A tyrosine on a loop of the target, a DUF2634 domain-containing protein from the Terrabacteria group, marked the site where a 116-residue nanobody was placed. Nothing was measured: all structures were computed, and every statement about binding rests on a predicted score for the interface.

Target: MSFSIAIENGDIAIQGDHFKLVDGTEKLTQDLTVWLKERFQSDRFHPQYGSTLDNYIGGVISSVTVYEIESEVNRVLRNYQSIQVKKFREDPSKFSPAEILAEITNISSNVYYDYLEVYIYFKTYQGTNGKIKLDVSVG

Starting nanobody, numbered sequentially: QVQLQESGGGLVQPGGSLRLSCAASGDISSILAEGWYRQSPGKQRELVATILINGKADHVYSVKGRFTISRENAKNAWYLQMNSLKPEDTGVYYCHALLEGFRLSWGQGTQVTVSS

The two are predicted to dock like this:
Amino acid sequence: MSFSIAIENGDIAIQGDHFKLVDGTEKLTQDLTVWLKERFQSDRFHPQYGSTLDNYIGGVISSVTVYEIESEVNRVLRNYQSIQVKKFREDPSKFSPAEILAEITNISSNVYYDYLEVYIYFKTYQGTNGKIKLDVSVG
Amino acid sequence: QVQLQESGGGLVQPGGSLRLSCAASGDISSILAEGWYRQSPGKQRELVATILINGKADHVYSVKGRFTISRENAKNAWYLQMNSLKPEDTGVYYCHALLEGFRLSWGQGTQVTVSS
């Protein structure tokens, strides 16, 4: 089993005098959300961390843009999964079934005038379903 | 690729026992975890028990203390011993393997029915 520090309203969550922690599917959902929202290659110590989704801020929405955004979301999730597999092989005891990204079930978008809502559905090894909603402001 | 074959399902009275078996063949070295899912009518498949390549076993709360997963490495087989069976344990039981890349492989399923 592994843990992450909880993030609430975009900030580190505190419970009493300790960091609040998340595990299982809640950890997975939070980790993926953070990876999608952070700029790719902005952390030189973790060069695979993040996404290029902020490249679309101030641009135009088209069928090509939607495809590129959904493709980048898929790349980020697959990248996270690939790292998860590597760490699992090194020490399986640090994982629970509920935090293992087993399936990306759907990535879909709703197009609005000046932003895109991206919905991401996934399933863990435990069989629990996860959902992420991202808003991508394009212009 | 990995081929999975289950056996051992059937009809049993409440309080009874069954033992499910799963045999694996093919690319055995790709297996990262082995286990059992079940599917009740009208529901999604859900994990019941798993055993990781390091031998760590995990069981869902509803079966803990009644079901036991085990592995026989020499035969590339794993088992689900089901004791104190209840009607809510009725369903199709699938053996599965979590493979390299976190892909799932499934057996064909075996029916377990717990009924008077």
């Amino acid at each position: 089993m592994s843990f992450s520090i909880a993030i609430e309203n975009g900030d580190i969550a505190i419970q009493g005098d300790h960091f609040k922690l998340v595990d299982g599917t809640e950890k997975l959902t939070q980790d993926l959300t953070v990876w999608l929202k952070e700029r790719f290659q902005s952390d030189r110590f973790h060069p695979q961390y993040g996404s290029t989704l902020d490249n679309y801020i101030g641009g135009v929405i088209s069928s090509v843009t939607v495809y590129e955004i959904e493709s980048e979301v898929n790349r980020v999730l697959r990248n996270y999964q690939s790292i998860q597999v590597k760490k699992f092989r090194e020490d399986p005891s640090k994982f629970s079934p509920a935090e293992i990204l087993a399936e990306i079930t759907n990535i879909s978008s709703n197009v609005y005038y000046d932003y895109l809502e991206v919905y991401i559905y996934f399933k863990t090894y435990q069989g629990t379903n996860g959902k992420i909603k991202l808003d991508v402001s394009v212009g | 690729q990995v081929q999975l074959q289950e056996s051992g399902g059937g009809l049993v009275q409440p309080g009874g026992s069954l033992r499910l078996s799963c045999a694996a063949s093919g690319d055995i070295s790709s297996i990262l975890a082995e286990g059992w899912y079940r599917q009740s009518p009208g529901k999604q498949r859900e994990l019941v028990a798993t055993i990781l390549i390091n031998g760590k076993a995990d069981h869902v709360y509803s079966v803990k203390g009644r079901f036991t997963i085990s592995r026989e490495n020499a035969k590339n087989a794993w088992y689900l011993q089901m004791n104190s069976l209840k009607p809510e344990d009725t369903g199709v039981y699938y053996c599965h393997a979590l493979l390299e890349g976190f892909r799932l492989s499934w057996g064909q399923g075996t029916q377990v029915t717990v009924s008077s």

That tyrosine, Y125, lay against binder residues A33, L98 and L104 and formed hydrogen bonds with Y37, T50 and H96. The rest of the site was largely helical, including target residues V85, F88, R89 and P92. Edits always refer to the binder, and the starting design served as the first lead.

## Variant 1: A33S

A33S was predicted to destabilize the complex severely. The CDR1 alanine had rested against target Y125, and with serine no reliable binding pose emerged. A hydroxyl may be poorly accommodated where a methyl met the ring.

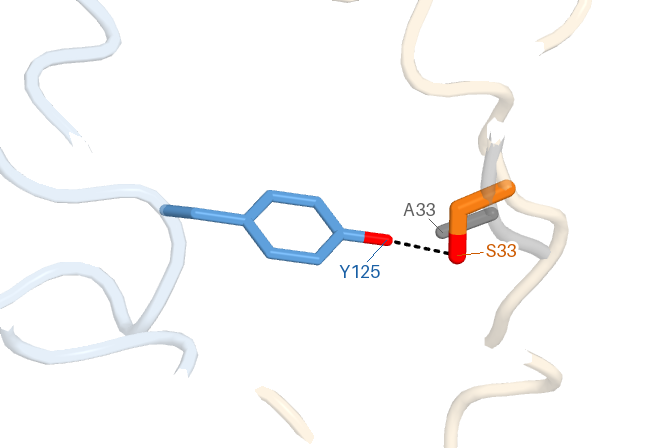
A33S beside target Y125, with the old side chain gray, the new one orange and target residues blue. Throughout, dashed lines are the polar contacts of just the one model drawn; some don't hold up in repeat predictions, and the text doesn't count them.

## Variant 2: K56R+L104I

Predicted affinity was higher with K56R+L104I, which became the current lead. In CDR2, lysine had only grazed target S93; arginine lay against it and hydrogen-bonded to the backbone of S93 and F95. CDR3 isoleucine kept the contact with Y125. The guanidinium group, with its multiple donors, plausibly explains the gain, although neither edit was tested alone.

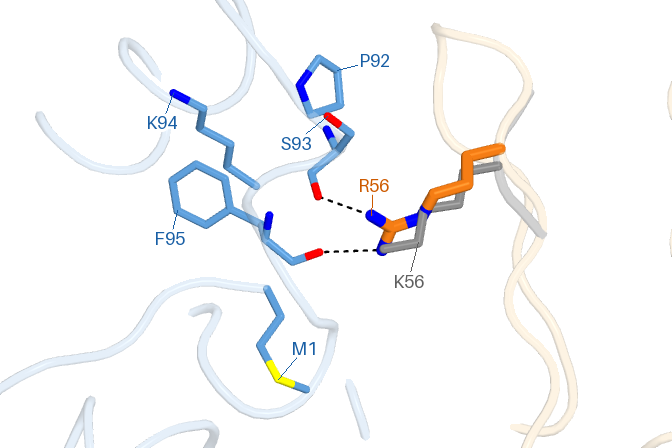
K56R near target P92, S93, K94 and F95.

## Variant 3: L32F+L98V

L32F+L98V was computed to be highly unfavorable. CDR1 L32 had sat against target F88 and R89, and CDR3 L98 against Y125, but the variant had no dependable pose. Both replacements were hydrophobic, so size or shape may have been at fault.

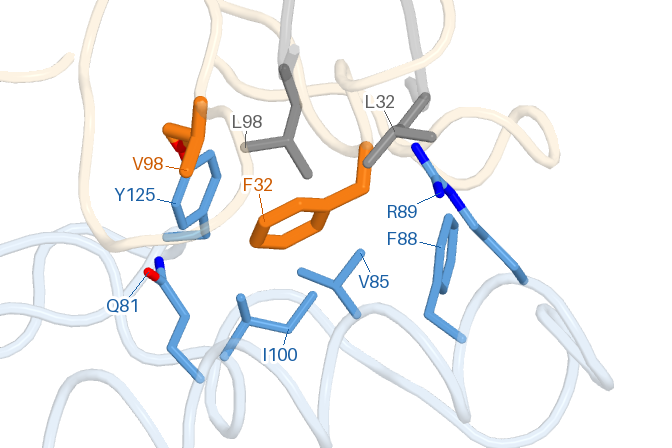
L32F and L98V among target V85, F88, R89 and Y125.

## Variant 4: L98D+G101F

By the score, L98D+G101F was far inferior, and it could not be placed with confidence. Aspartate put a charge where leucine had covered target Y125, while phenylalanine added bulk to a CDR3 glycine that had skimmed Q81 and V85. Either could have been responsible.

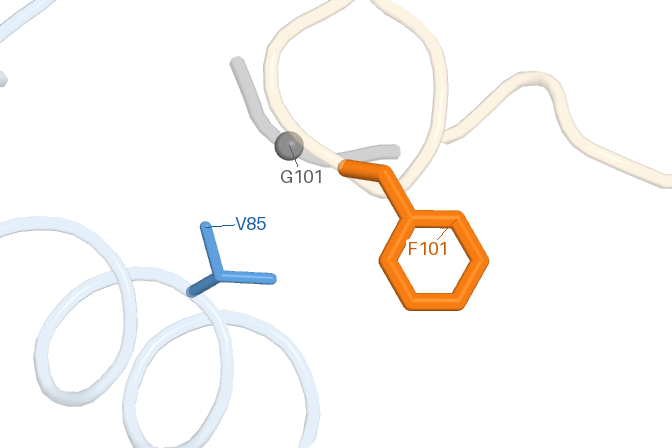
G101F near target V85, with the variant overlaid on the earlier pose.

## Variant 5: L32H+L52D

L32H+L52D was predicted to weaken binding greatly. The leucines had met target F88 and R89 from CDR1, and P92 from CDR2. No convincing pose remained, perhaps because polar groups suit those rings poorly.

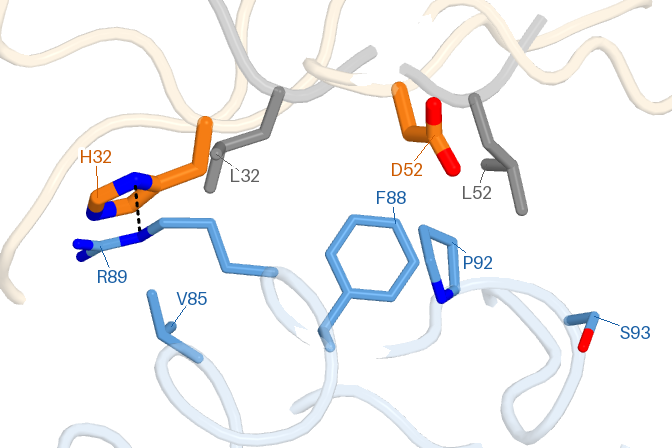
L32H and L52D near target F88, R89 and P92.

## Variant 6: F102M

With F102M alone, predicted affinity fell steeply. The CDR3 phenylalanine had nestled among target Q81, Q84, V85, F88 and I100, whereas methionine yielded no trustworthy pose. A flexible chain probably could not fill that space as a flat, rigid ring did.

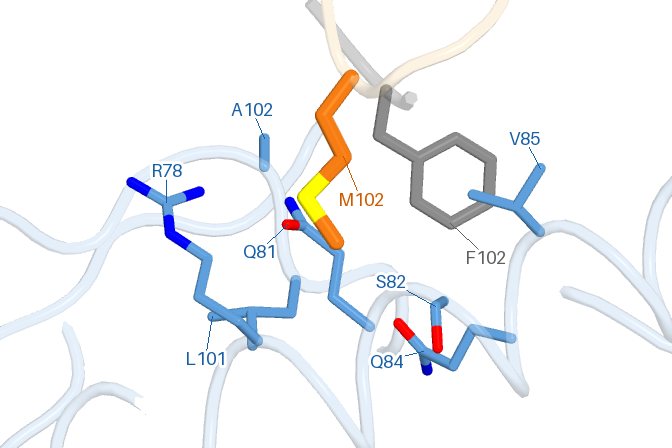
F102M near target Q81, Q84 and V85, overlaid on the earlier pose.

## Variant 7: A33S+E34S

A33S+E34S was computed to be strongly unfavorable. Both CDR1 residues only brushed target Y125 in the current lead, and such light contacts do not explain the loss of a reliable pose. A33S had already been enough for that in the starting design, so the effect of E34S remained unknown.

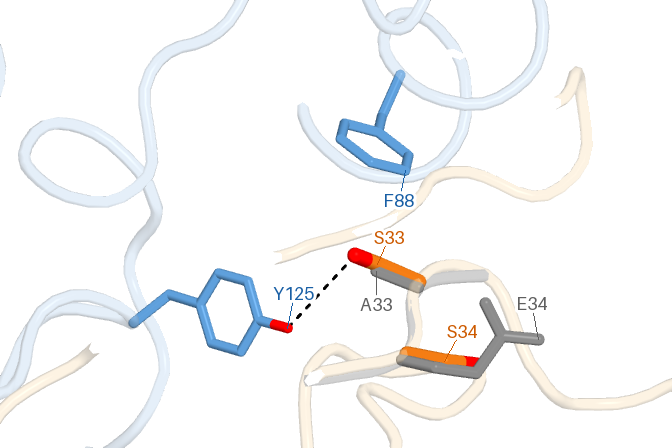
A33S and E34S near target F88 and Y125.

## Variant 8: L52Y

L52Y was predicted to stabilize the complex and was carried forward. Leucine had touched target P92, and tyrosine kept that contact while also reaching F88. The broader aromatic side chain likely helped by spanning both nonpolar rings.

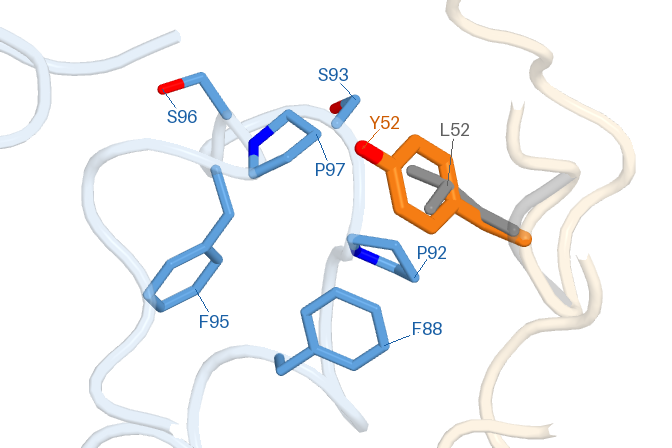
L52Y near target F88, P92 and F95.

## Variant 9: Y52I+L98R

Predicted affinity was much lower for Y52I+L98R, which had no credible pose. Isoleucine removed the ring lying across target F88 and P92, and arginine brought length and charge beside Y125. Their effects could not be separated.

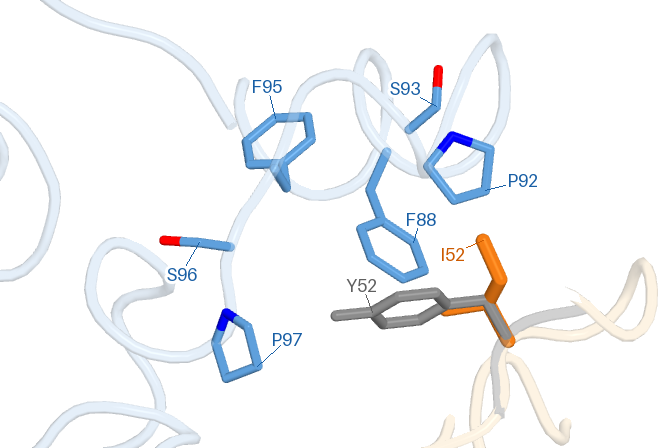
Y52I near target F88 and P92, overlaid on the earlier pose.

## Variant 10: L32W+L98F

L32W+L98F proved far inferior by the score. Large aromatics replaced the leucines facing target F88, R89 and Y125, and the pose became uncertain. Crowding at either position is a possible reason.

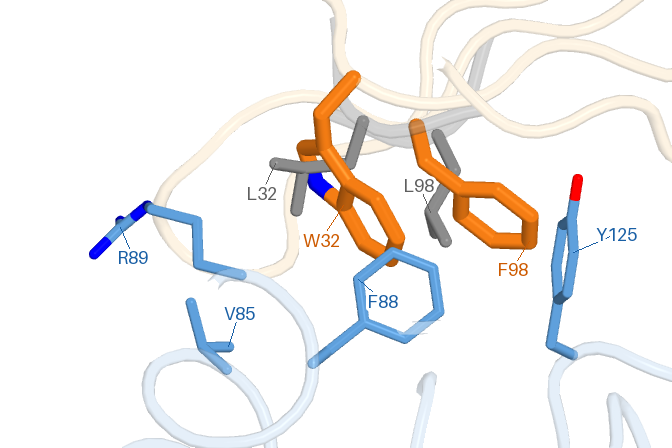
L32W and L98F near target F88, R89 and Y125, overlaid on the earlier pose.

## Variant 11: H96V+F102Y

H96V+F102Y was predicted to weaken binding sharply, although a pose survived. In CDR3, valine lost the histidine's hydrogen bond to target Y125 and scarcely reached the ring. Tyrosine hydrogen-bonded to the backbone of Q81 and S82 and still touched V85, but left Q84, F88 and I100. New contacts elsewhere, including a bond from the binder's S29 backbone to R89, evidently did not compensate.

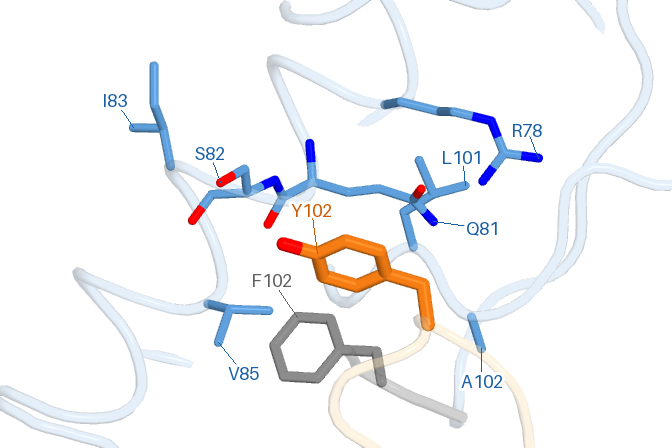
F102Y near target Q81, S82 and V85.

## Variant 12: L32E+F102I

The computed effect of L32E+F102I was very unfavorable, with no settled pose. Glutamate might have paired with target R89, but it also placed a charge by F88. Isoleucine, like methionine earlier, lacked the ring that had fitted between target V85, F88 and I100.

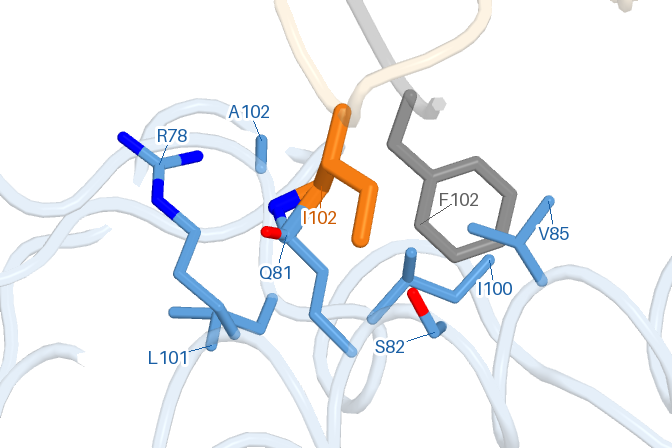
F102I near target Q81, V85 and I100.

## Variant 13: L32W+Y52I

L32W+Y52I was predicted to destabilize the complex heavily and gave no reliable pose. Both original residues had leaned on target F88, with L32 also meeting R89 and Y52 meeting P92. Enlarging one and shrinking the other may have spoiled the fit around that ring.

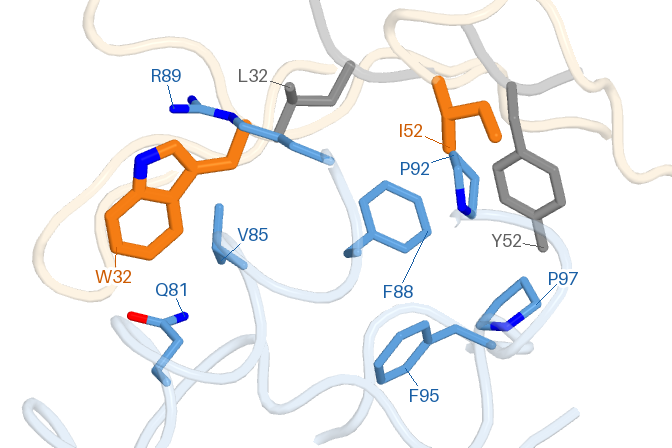
L32W and Y52I around target F88, R89 and P92.

## Variant 14: I53F+A57K

I53F+A57K was superior by the score and became the current lead. In CDR2, isoleucine had only glanced off target P92, whereas phenylalanine lay against F88, R89 and P92. Binder L47 also gained contact with Y125. Position 57 made no lasting target contact before or after, so the new ring is the likelier cause, though it was not isolated.

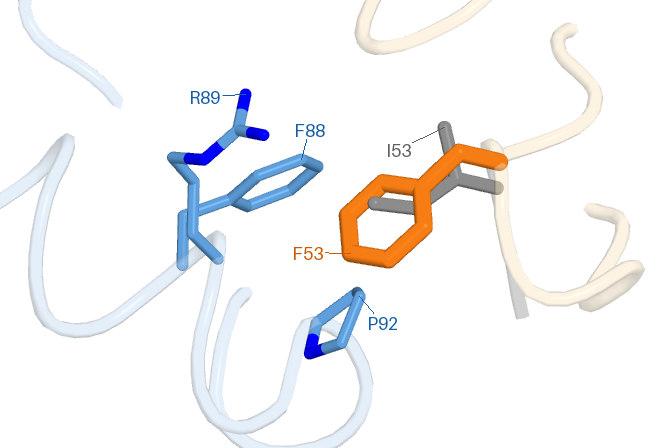
I53F with target F88, R89 and P92.

## Variant 15: Y52I+I104L

Predicted affinity dropped greatly with Y52I+I104L, and no firm pose was found. Leucine at 104 had contacted target Y125 in the starting design, which casts more suspicion on losing the tyrosine ring over F88 and P92.

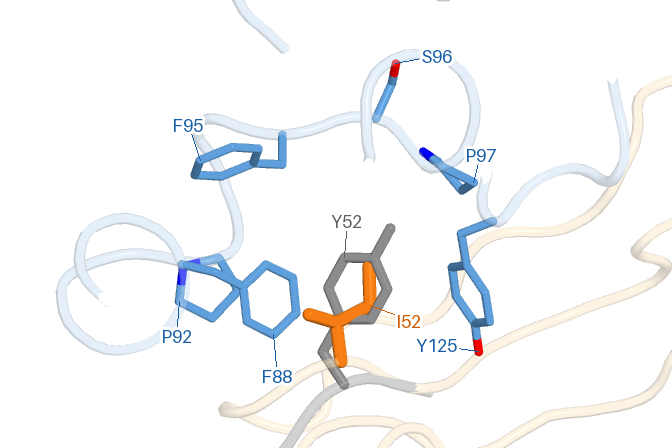
Y52I near target F88, P92 and P97, overlaid on the earlier pose.

## Variant 16: D58E+G101F

D58E+G101F left predicted affinity essentially unchanged and was not kept. The longer CDR2 glutamate settled against target P97, the backbone of F101 bonded to Q81, and Y52 bonded to the backbone of F95. In exchange, binder R56 lost its bonds to the P92 and F95 backbone, and F102 lost contact with Q81. Tolerance of G101F here points toward L98D as the problem in variant 4, although the surrounding sequence differed.

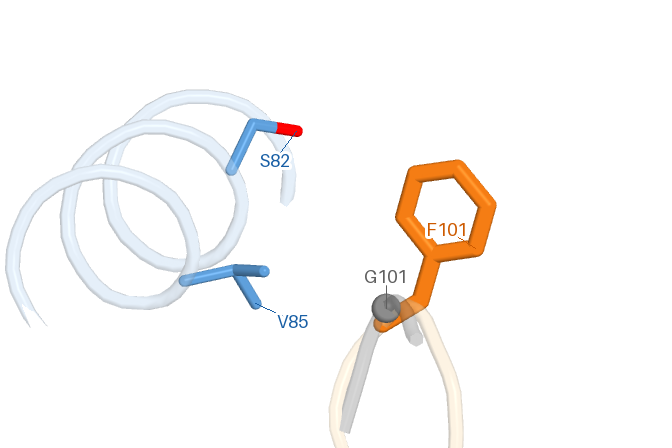
G101F near target S82 and V85.

## What the target wants

The best design was variant 14, carrying L52Y+I53F+K56R+A57K+L104I. Its predicted binding was far stronger than that of the start, with moderate confidence in the modelled interface.

Final nanobody: QVQLQESGGGLVQPGGSLRLSCAASGDISSILAEGWYRQSPGKQRELVATIYFNGRKDHVYSVKGRFTISRENAKNAWYLQMNSLKPEDTGVYYCHALLEGFRISWGQGTQVTVSS

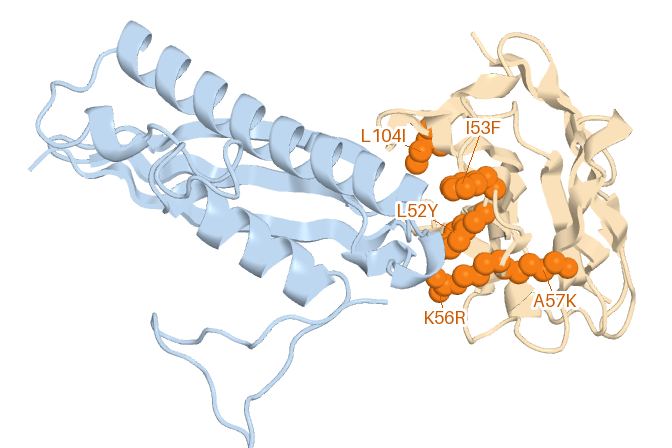
The final complex, with the target pale blue, the binder pale orange and side chains that differ from the start as orange spheres.

The predictions favor enclosing target Y125 with hydrogen-bonding partners at binder Y37, T50 and H96 and aliphatic side chains at L47, L98 and I104. Over target F88 and P92, they favor aromatics at binder positions 52 and 53, with R56 bonding to the nearby backbone. Binder F102 fills the space by target V85, F88 and I100, while binder L32 rests on F88 and R89, and E100 forms a salt bridge with R89.

The predictions argue most directly against serine at binder position 33 and methionine at 102, each tested alone. Every variant that replaced L32, L98 or Y52 also fared far worse, though always with a second edit, so those residues are best kept, and charge or extra bulk at 32 and 98 deserves caution.